A nanobody against the RNA-binding protein KhpA

The binder covers a patch of KhpA, an RNA-binding protein from Acidimicrobiia, where two strands and their adjoining loops run beside a helix. The surface mixes charged side chains with glycines and exposed backbone.

Target sequence: MSDAETTDPVVDEVVEDDAAAEGGEPAANAKSVLEYLVKQVVDDPEAVSVSTSEGRRGGIQLDVRVGEGDMGRVIGKRGRIAQSIRTVVRAAAVKDDTTVDIEFVD

Starting nanobody: QVQLQESGGGLVQPGGSLRLSCAASGFTFRFYAMRWYRQAPGEEREFVAFISGKGSYANYADSVKGRFTISRDNGKNTLYLQMNSLKPEDTAVYFCVAVDVNQDESWGQGTQVTVSS

Backbone model:
Amino acid sequence: MSDAETTDPVVDEVVEDDAAAEGGEPAANAKSVLEYLVKQVVDDPEAVSVSTSEGRRGGIQLDVRVGEGDMGRVIGKRGRIAQSIRTVVRAAAVKDDTTVDIEFVD
Amino acid sequence: QVQLQESGGGLVQPGGSLRLSCAASGFTFRFYAMRWYRQAPGEEREFVAFISGKGSYANYADSVKGRFTISRDNGKNTLYLQMNSLKPEDTAVYFCVAVDVNQDESWGQGTQVTVSS
Repeated sequence: MSDAETTDPVVDEVVEDDAAAEGGEPAANAKSVLEYLVKQVVDDPEAVSVSTSEGRRGGIQLDVRVGEGDMGRVIGKRGRIAQSIRTVVRAAAVKDDTTVDIEFVD
Repeated sequence: QVQLQESGGGLVQPGGSLRLSCAASGFTFRFYAMRWYRQAPGEEREFVAFISGKGSYANYADSVKGRFTISRDNGKNTLYLQMNSLKPEDTAVYFCVAVDVNQDESWGQGTQVTVSS
């Protein structure tokens, strides 16, 4: 993020992360990162989808669906891949000014 | 270390209002989402409200929507809960909760709100 702040009163600053990012898509950055990471570990990237809803404790819930046979690849041995994905996506959510819960849905 | 201290609780009649405050220290307040929880005697803790670190997003339990408003002042490191149209069922200890990026929660000590005729 660049805060081109400086300010001459007649110069419009570009605030890429504020109004435009959030007219309608909470957690857009976190969702994009989540989709990207999941698509890298599955056999059928075109079957990957992520949906957004309101979390039970506030924040945003992201539900991930994958194609037939791919859930094991996303979870990984002892859940290690899913945990790594959660860690990265949660960090990305800070830039969205959100808190996300991630669920891998059958 | 996260320190959270709630205040503003008390006794109020049904239909009344209270404003709770939570003073935060020991961490960079604006990086943390915040929650209010409450716990009535003999019950489990119940989610009340959530606000994001910059305050751009907030949501509420259905039981308090339209009556309670969560807000924050990142310049004063303070979280607020404005409670209007209070009902006896709102009687509880209210907890301020800080949420880090891993969604680990740090809890305050709580402040008692009693709504009684």

All structures here are models, and all binding outcomes are predicted from them rather than measured. Residues are numbered sequentially, without an antibody scheme. Each candidate makes one or more swaps in the incumbent, the best binder so far, and is compared with it.

For Phe50Met, the model expects binding to fall sharply. In CDR2, Phe50 lies against the target's Gly58, Gly59 and Thr99, whereas the methionine variant finds no reliable pose. A flat ring probably covers this glycine stretch better than a flexible chain can.

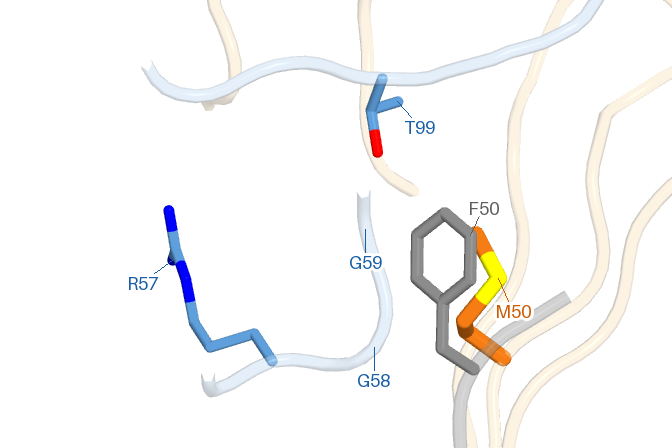
Phe50Met near target Arg57, Gly58, Gly59 and Thr99, with the old side chain gray, the new one orange and target residues blue. Dashes in these pictures mark polar contacts in a single prediction; the text counts only contacts that most of the models share.

With Val99Ile, the prediction is no change in affinity. This CDR3 valine only grazes the target's Thr99, and isoleucine makes no lasting contact, so little seems at stake. The starting design stays.

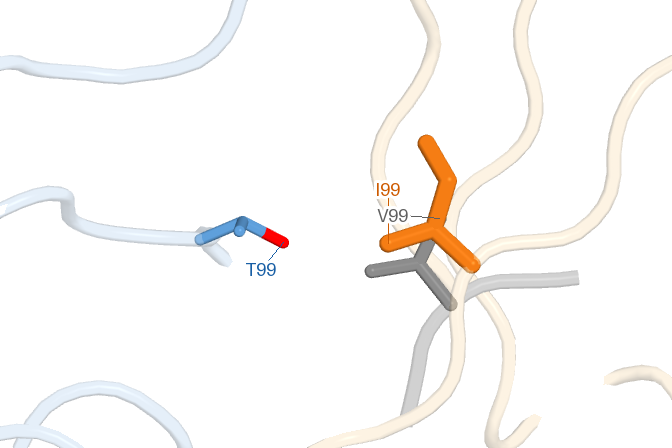
Val99Ile beside target Thr99.

With Arg35Tyr installed, the nanobody is predicted to be a far inferior binder. Arg35 of CDR1 rests against the target's Arg57 and hydrogen-bonds to its backbone, despite their like charges. Tyrosine leaves the pose uncertain, perhaps because its rigid ring cannot reproduce that bond.

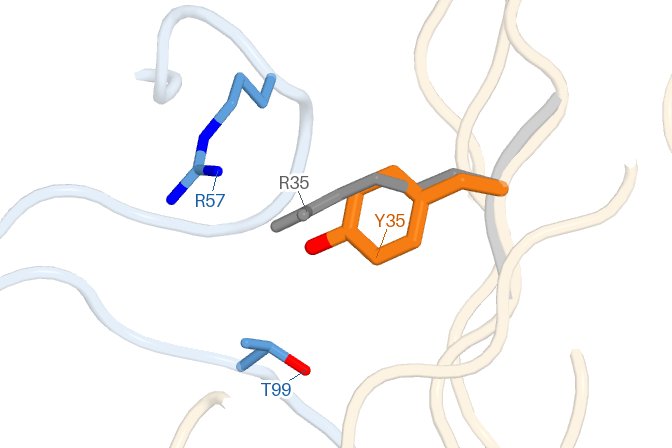
Arg35Tyr laid onto the earlier pose, with target Arg57 and Thr99.

Ser52Asn seems, in the model, to diminish affinity. Ser52 of CDR2 sits against the target's Asp97, hydrogen-bonding to both its side chain and its backbone. Asparagine is also polar, but yields no dependable pose, suggesting that the site needs the compact hydroxyl.

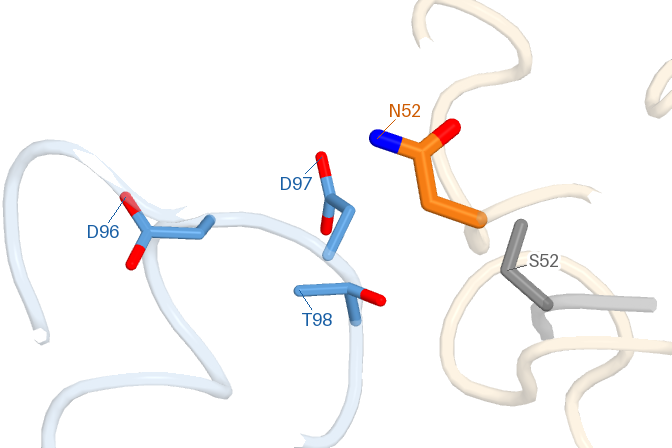
Ser52Asn near target Asp96, Asp97 and Thr98.

Once Val101Leu+Gln103Asn is in the sequence, predicted affinity is higher. In CDR3, Val101 rests on the target's Arg90, while leucine only brushes Arg90 and Val94. Asn103 gives up glutamine's contact with target Thr99 but keeps the hydrogen bonds to Asp101 and the Val100 backbone. A shorter amide may hold these with less freedom to lose, though this candidate cannot separate the swaps. Both enter the incumbent.

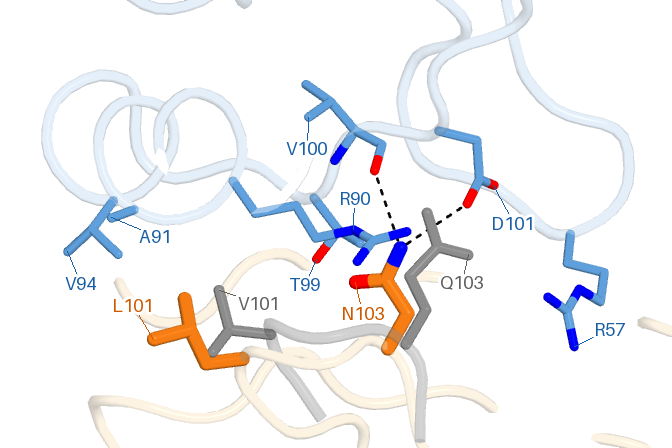
Val101Leu+Gln103Asn with target Arg90, Val94, Thr99, Val100 and Asp101.

By the model's reckoning, the Tyr57Arg variant is a stronger binder than the incumbent, and replaces it. The CDR2 tyrosine lies on the target's Gly59 and Ile60; arginine instead meets Pro26 in a target loop, and framework Phe47 loses touch with target Gly58. Positive charge may suit the acidic residues nearby, but no salt bridge appears, and the contacts alone do not explain the gain.

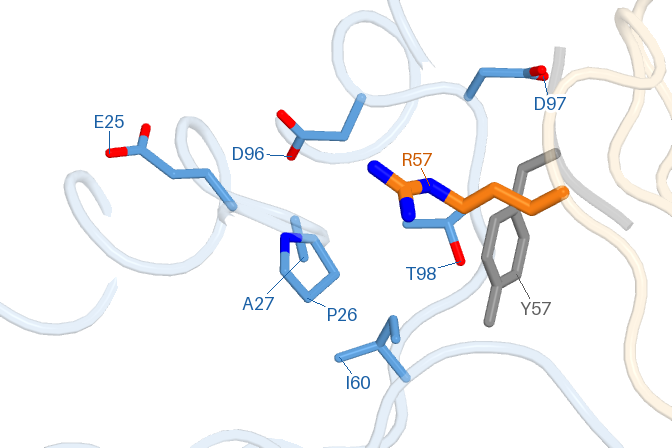
Tyr57Arg among target Glu25, Pro26, Ile60 and Asp97.

For Glu105Gly, binding is expected to fall. Glycine removes the salt bridge between this CDR3 glutamate and the target's Arg57. The pose shifts, bringing the binder's Val99 onto target Thr99 but breaking both hydrogen bonds of Asn103. The charge pair apparently helps keep the loop in register, and Glu105 is retained.

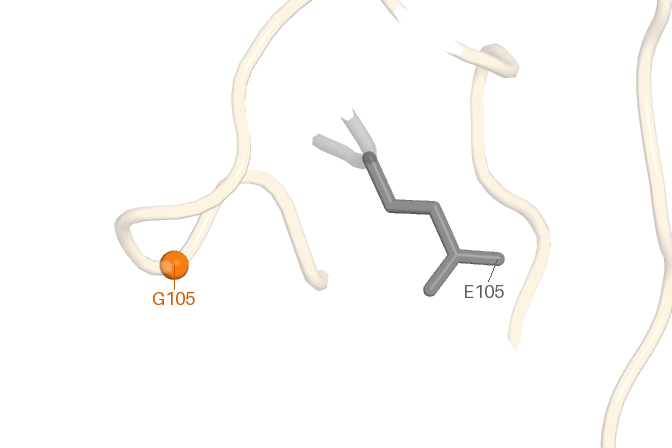
Glu105Gly, with the old binder laid onto the new pose and no target residue close enough to draw.

The forecast for Asn102Thr is essentially unchanged affinity. Either small polar residue at this CDR3 position merely skims the target's Arg90, and the incumbent stands.

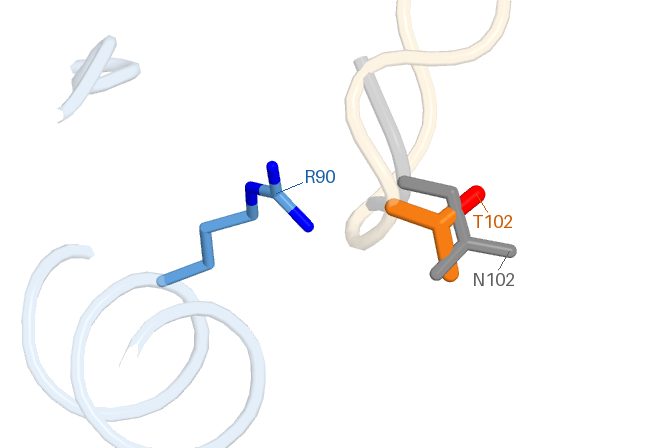
Asn102Thr beside target Arg90.

Carrying Arg35Asp, the nanobody is expected to be a much poorer binder. Arginine's contact and backbone hydrogen bond with the target's Arg57 give way to an unresolved pose. Opposite charge might look attractive here, but aspartate is short and cannot donate that bond, which seems to matter more.

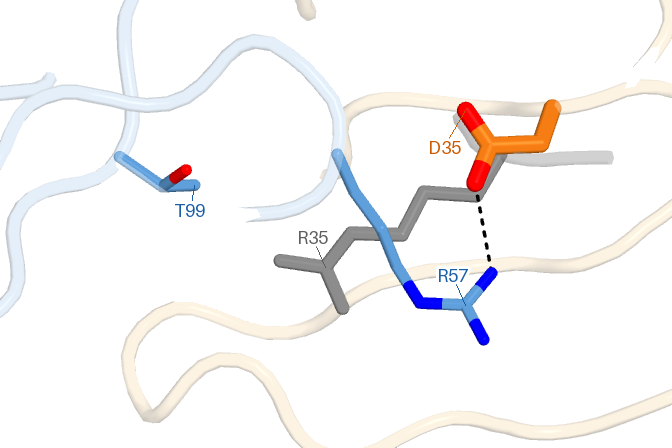
Arg35Asp near target Arg57 and Thr99.

Leu101Thr appears to leave predicted affinity intact. Threonine, like leucine, only grazes Arg90 and Val94 on the target helix, so there is probably little hydrophobic burial to lose. Leucine stays.

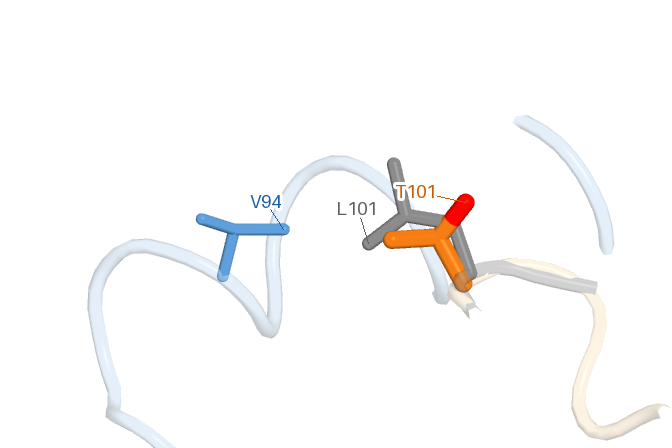
Leu101Thr beside target Val94.

Once Leu101Tyr is in place, computed affinity is again about the same. The ring trades a faint contact with target Val94 for one with Ala91, still brushing Arg90. The extra bulk finds no evident pocket and is not carried forward.

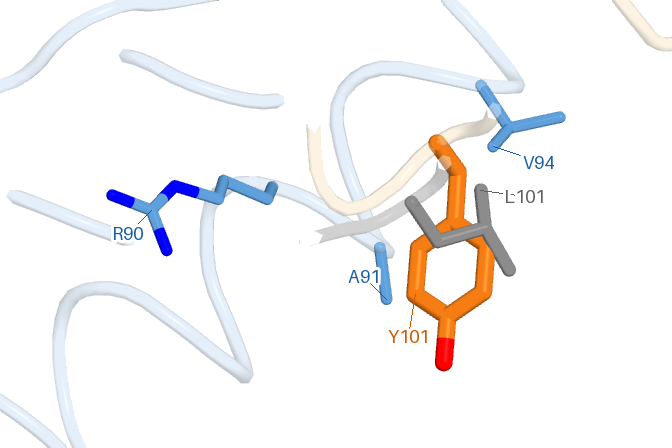
Leu101Tyr with target Arg90, Ala91 and Val94.

The model rates the Ser52Lys variant a far weaker binder than the incumbent. Serine's close hydrogen bonding to the target's Asp97 is lost, and no credible pose emerges. Lysine offers a complementary charge, but its failure alongside asparagine's suggests that there is room only for a small residue.

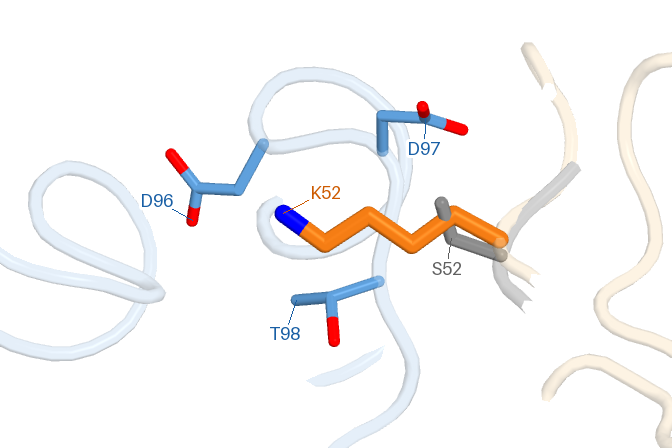
Ser52Lys near target Asp96, Asp97 and Thr98.

For Phe50Tyr, the model expects binding to rise. The ring still covers the target's Gly58 and Gly59, while the added hydroxyl allows hydrogen bonds to both the side chain and backbone of Thr99. Tyrosine thus seems to keep the flat surface that methionine lacks while satisfying polar groups at its rim. This candidate becomes the incumbent.

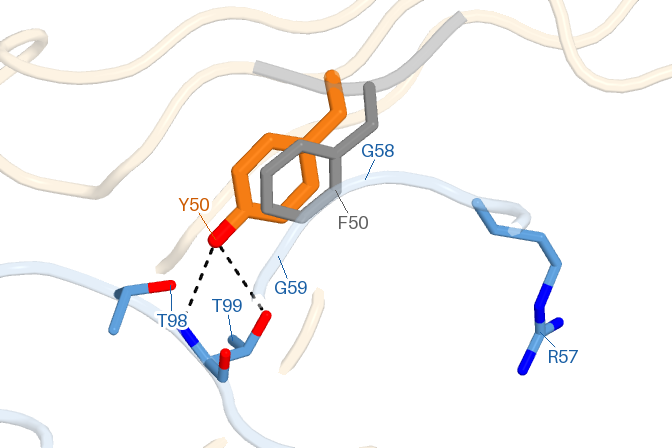
Phe50Tyr with target Gly58, Gly59 and Thr99.

For Arg35Lys+Asn102Leu, the prediction is a loss of affinity. Lysine keeps the hydrogen bond to the backbone of target Arg57 but no longer lies against that residue, and Leu102 only brushes Thr87 and Arg90 on the helix. The binder's Asn103 gains contact with Arg90. However, Arg57 loses its salt bridge to Glu105 and a hydrogen bond from framework Tyr37, and the binder's Asn59 comes away from target Glu54. A loosened network around Arg57 is a plausible cause, though neither swap is tested alone. Neither is kept.

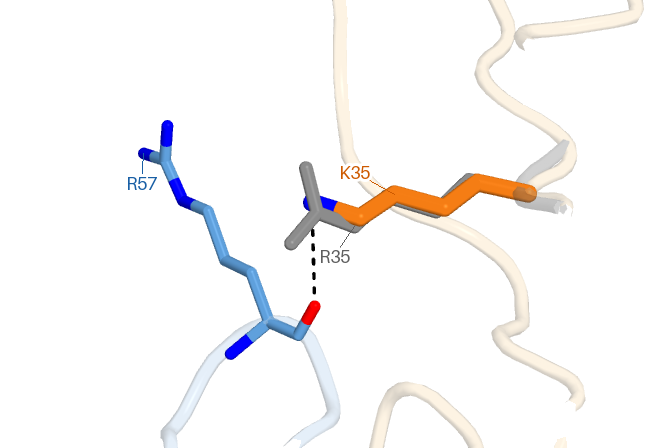
Arg35Lys beside target Arg57, with the old binder laid onto the new pose.

With Leu101Val installed, the nanobody is modeled as an equivalent binder, and the incumbent remains. Valine lightly touches the target's Arg90, Ala91 and Val94, and Tyr37's bond to target Arg57 lapses without evident cost. Since this restores the original valine, it suggests that the earlier paired gain owes more to Gln103Asn.

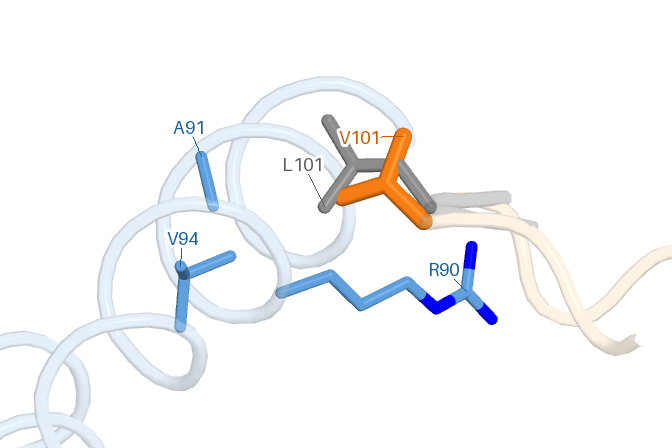
Leu101Val with target Arg90, Ala91 and Val94, the old binder laid onto the new pose.

Gly53Lys seems to leave computed affinity where it is. This CDR2 position bonds to the target's Asp97 through its backbone, which lysine does as well as glycine. The binder's Asn103 picks up contact with target Arg90, while Tyr37 again lets go of Arg57. Glycine stays.

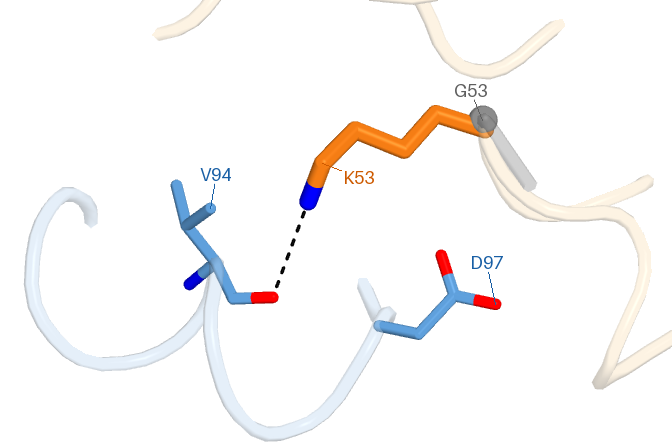
Gly53Lys near target Val94 and Asp97, with the old binder laid onto the new pose.

Once Ala58Thr+Leu101Val is in the sequence, predicted affinity is effectively unchanged. Neither alanine nor threonine at CDR2 position 58 engages the target steadily, and valine again skims the helix at Arg90, Ala91 and Val94. Neither swap is adopted.

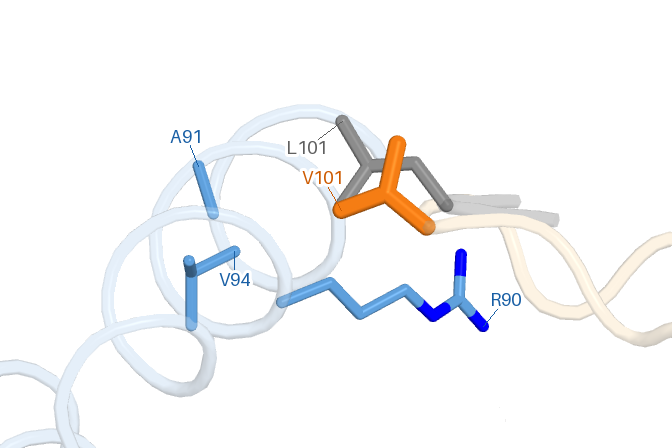
Leu101Val beside target Arg90, Ala91 and Val94.

The best design overall carries Phe50Tyr+Tyr57Arg+Val101Leu+Gln103Asn and is predicted to bind far better than the starting nanobody, with a confidently modeled interface.

Final nanobody: QVQLQESGGGLVQPGGSLRLSCAASGFTFRFYAMRWYRQAPGEEREFVAYISGKGSRANYADSVKGRFTISRDNGKNTLYLQMNSLKPEDTAVYFCVAVDLNNDESWGQGTQVTVSS

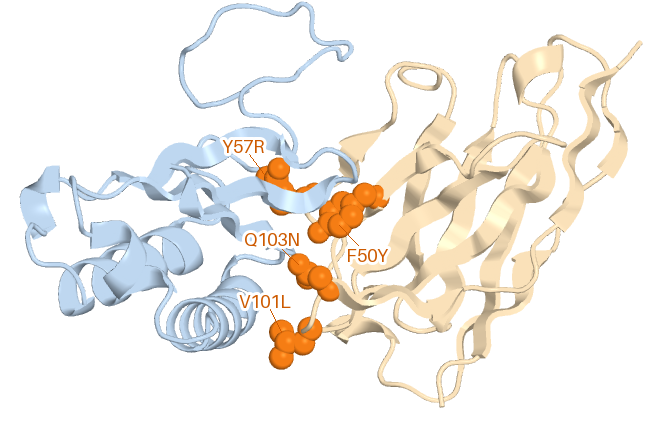
The final complex, with the target pale blue, the binder pale orange and side chains that differ from the start as orange spheres.

The predictions favor a binder that surrounds two charged residues of KhpA. The target's Arg57 is best met by arginine at position 35, which lies against it and bonds to its backbone, and by glutamate at 105 for a salt bridge, with Phe47 and Tyr37 alongside. The target's Asp97 is held by the small hydroxyls of Ser52 and Ser56 and the backbone at 53 and 54.

Between these anchors, the model prefers tyrosine at 50, with its ring over the target's glycines and its hydroxyl at Thr99. Asparagine at 103 suits the strand at target Val100 and Asp101. Arginine is favored over tyrosine at 57, where it rests on target Ile60 in the final model, while Asn59 bonds to target Glu54 and the Gly59 backbone.

The swaps to avoid, by these predictions, are those that replace Arg35, enlarge Ser52, remove the ring at 50 or strip the side chain from 105, even when a new charge looks complementary. Binder positions 53, 58, 99, 101 and 102 appear tolerant but offer little gain among the residues tried.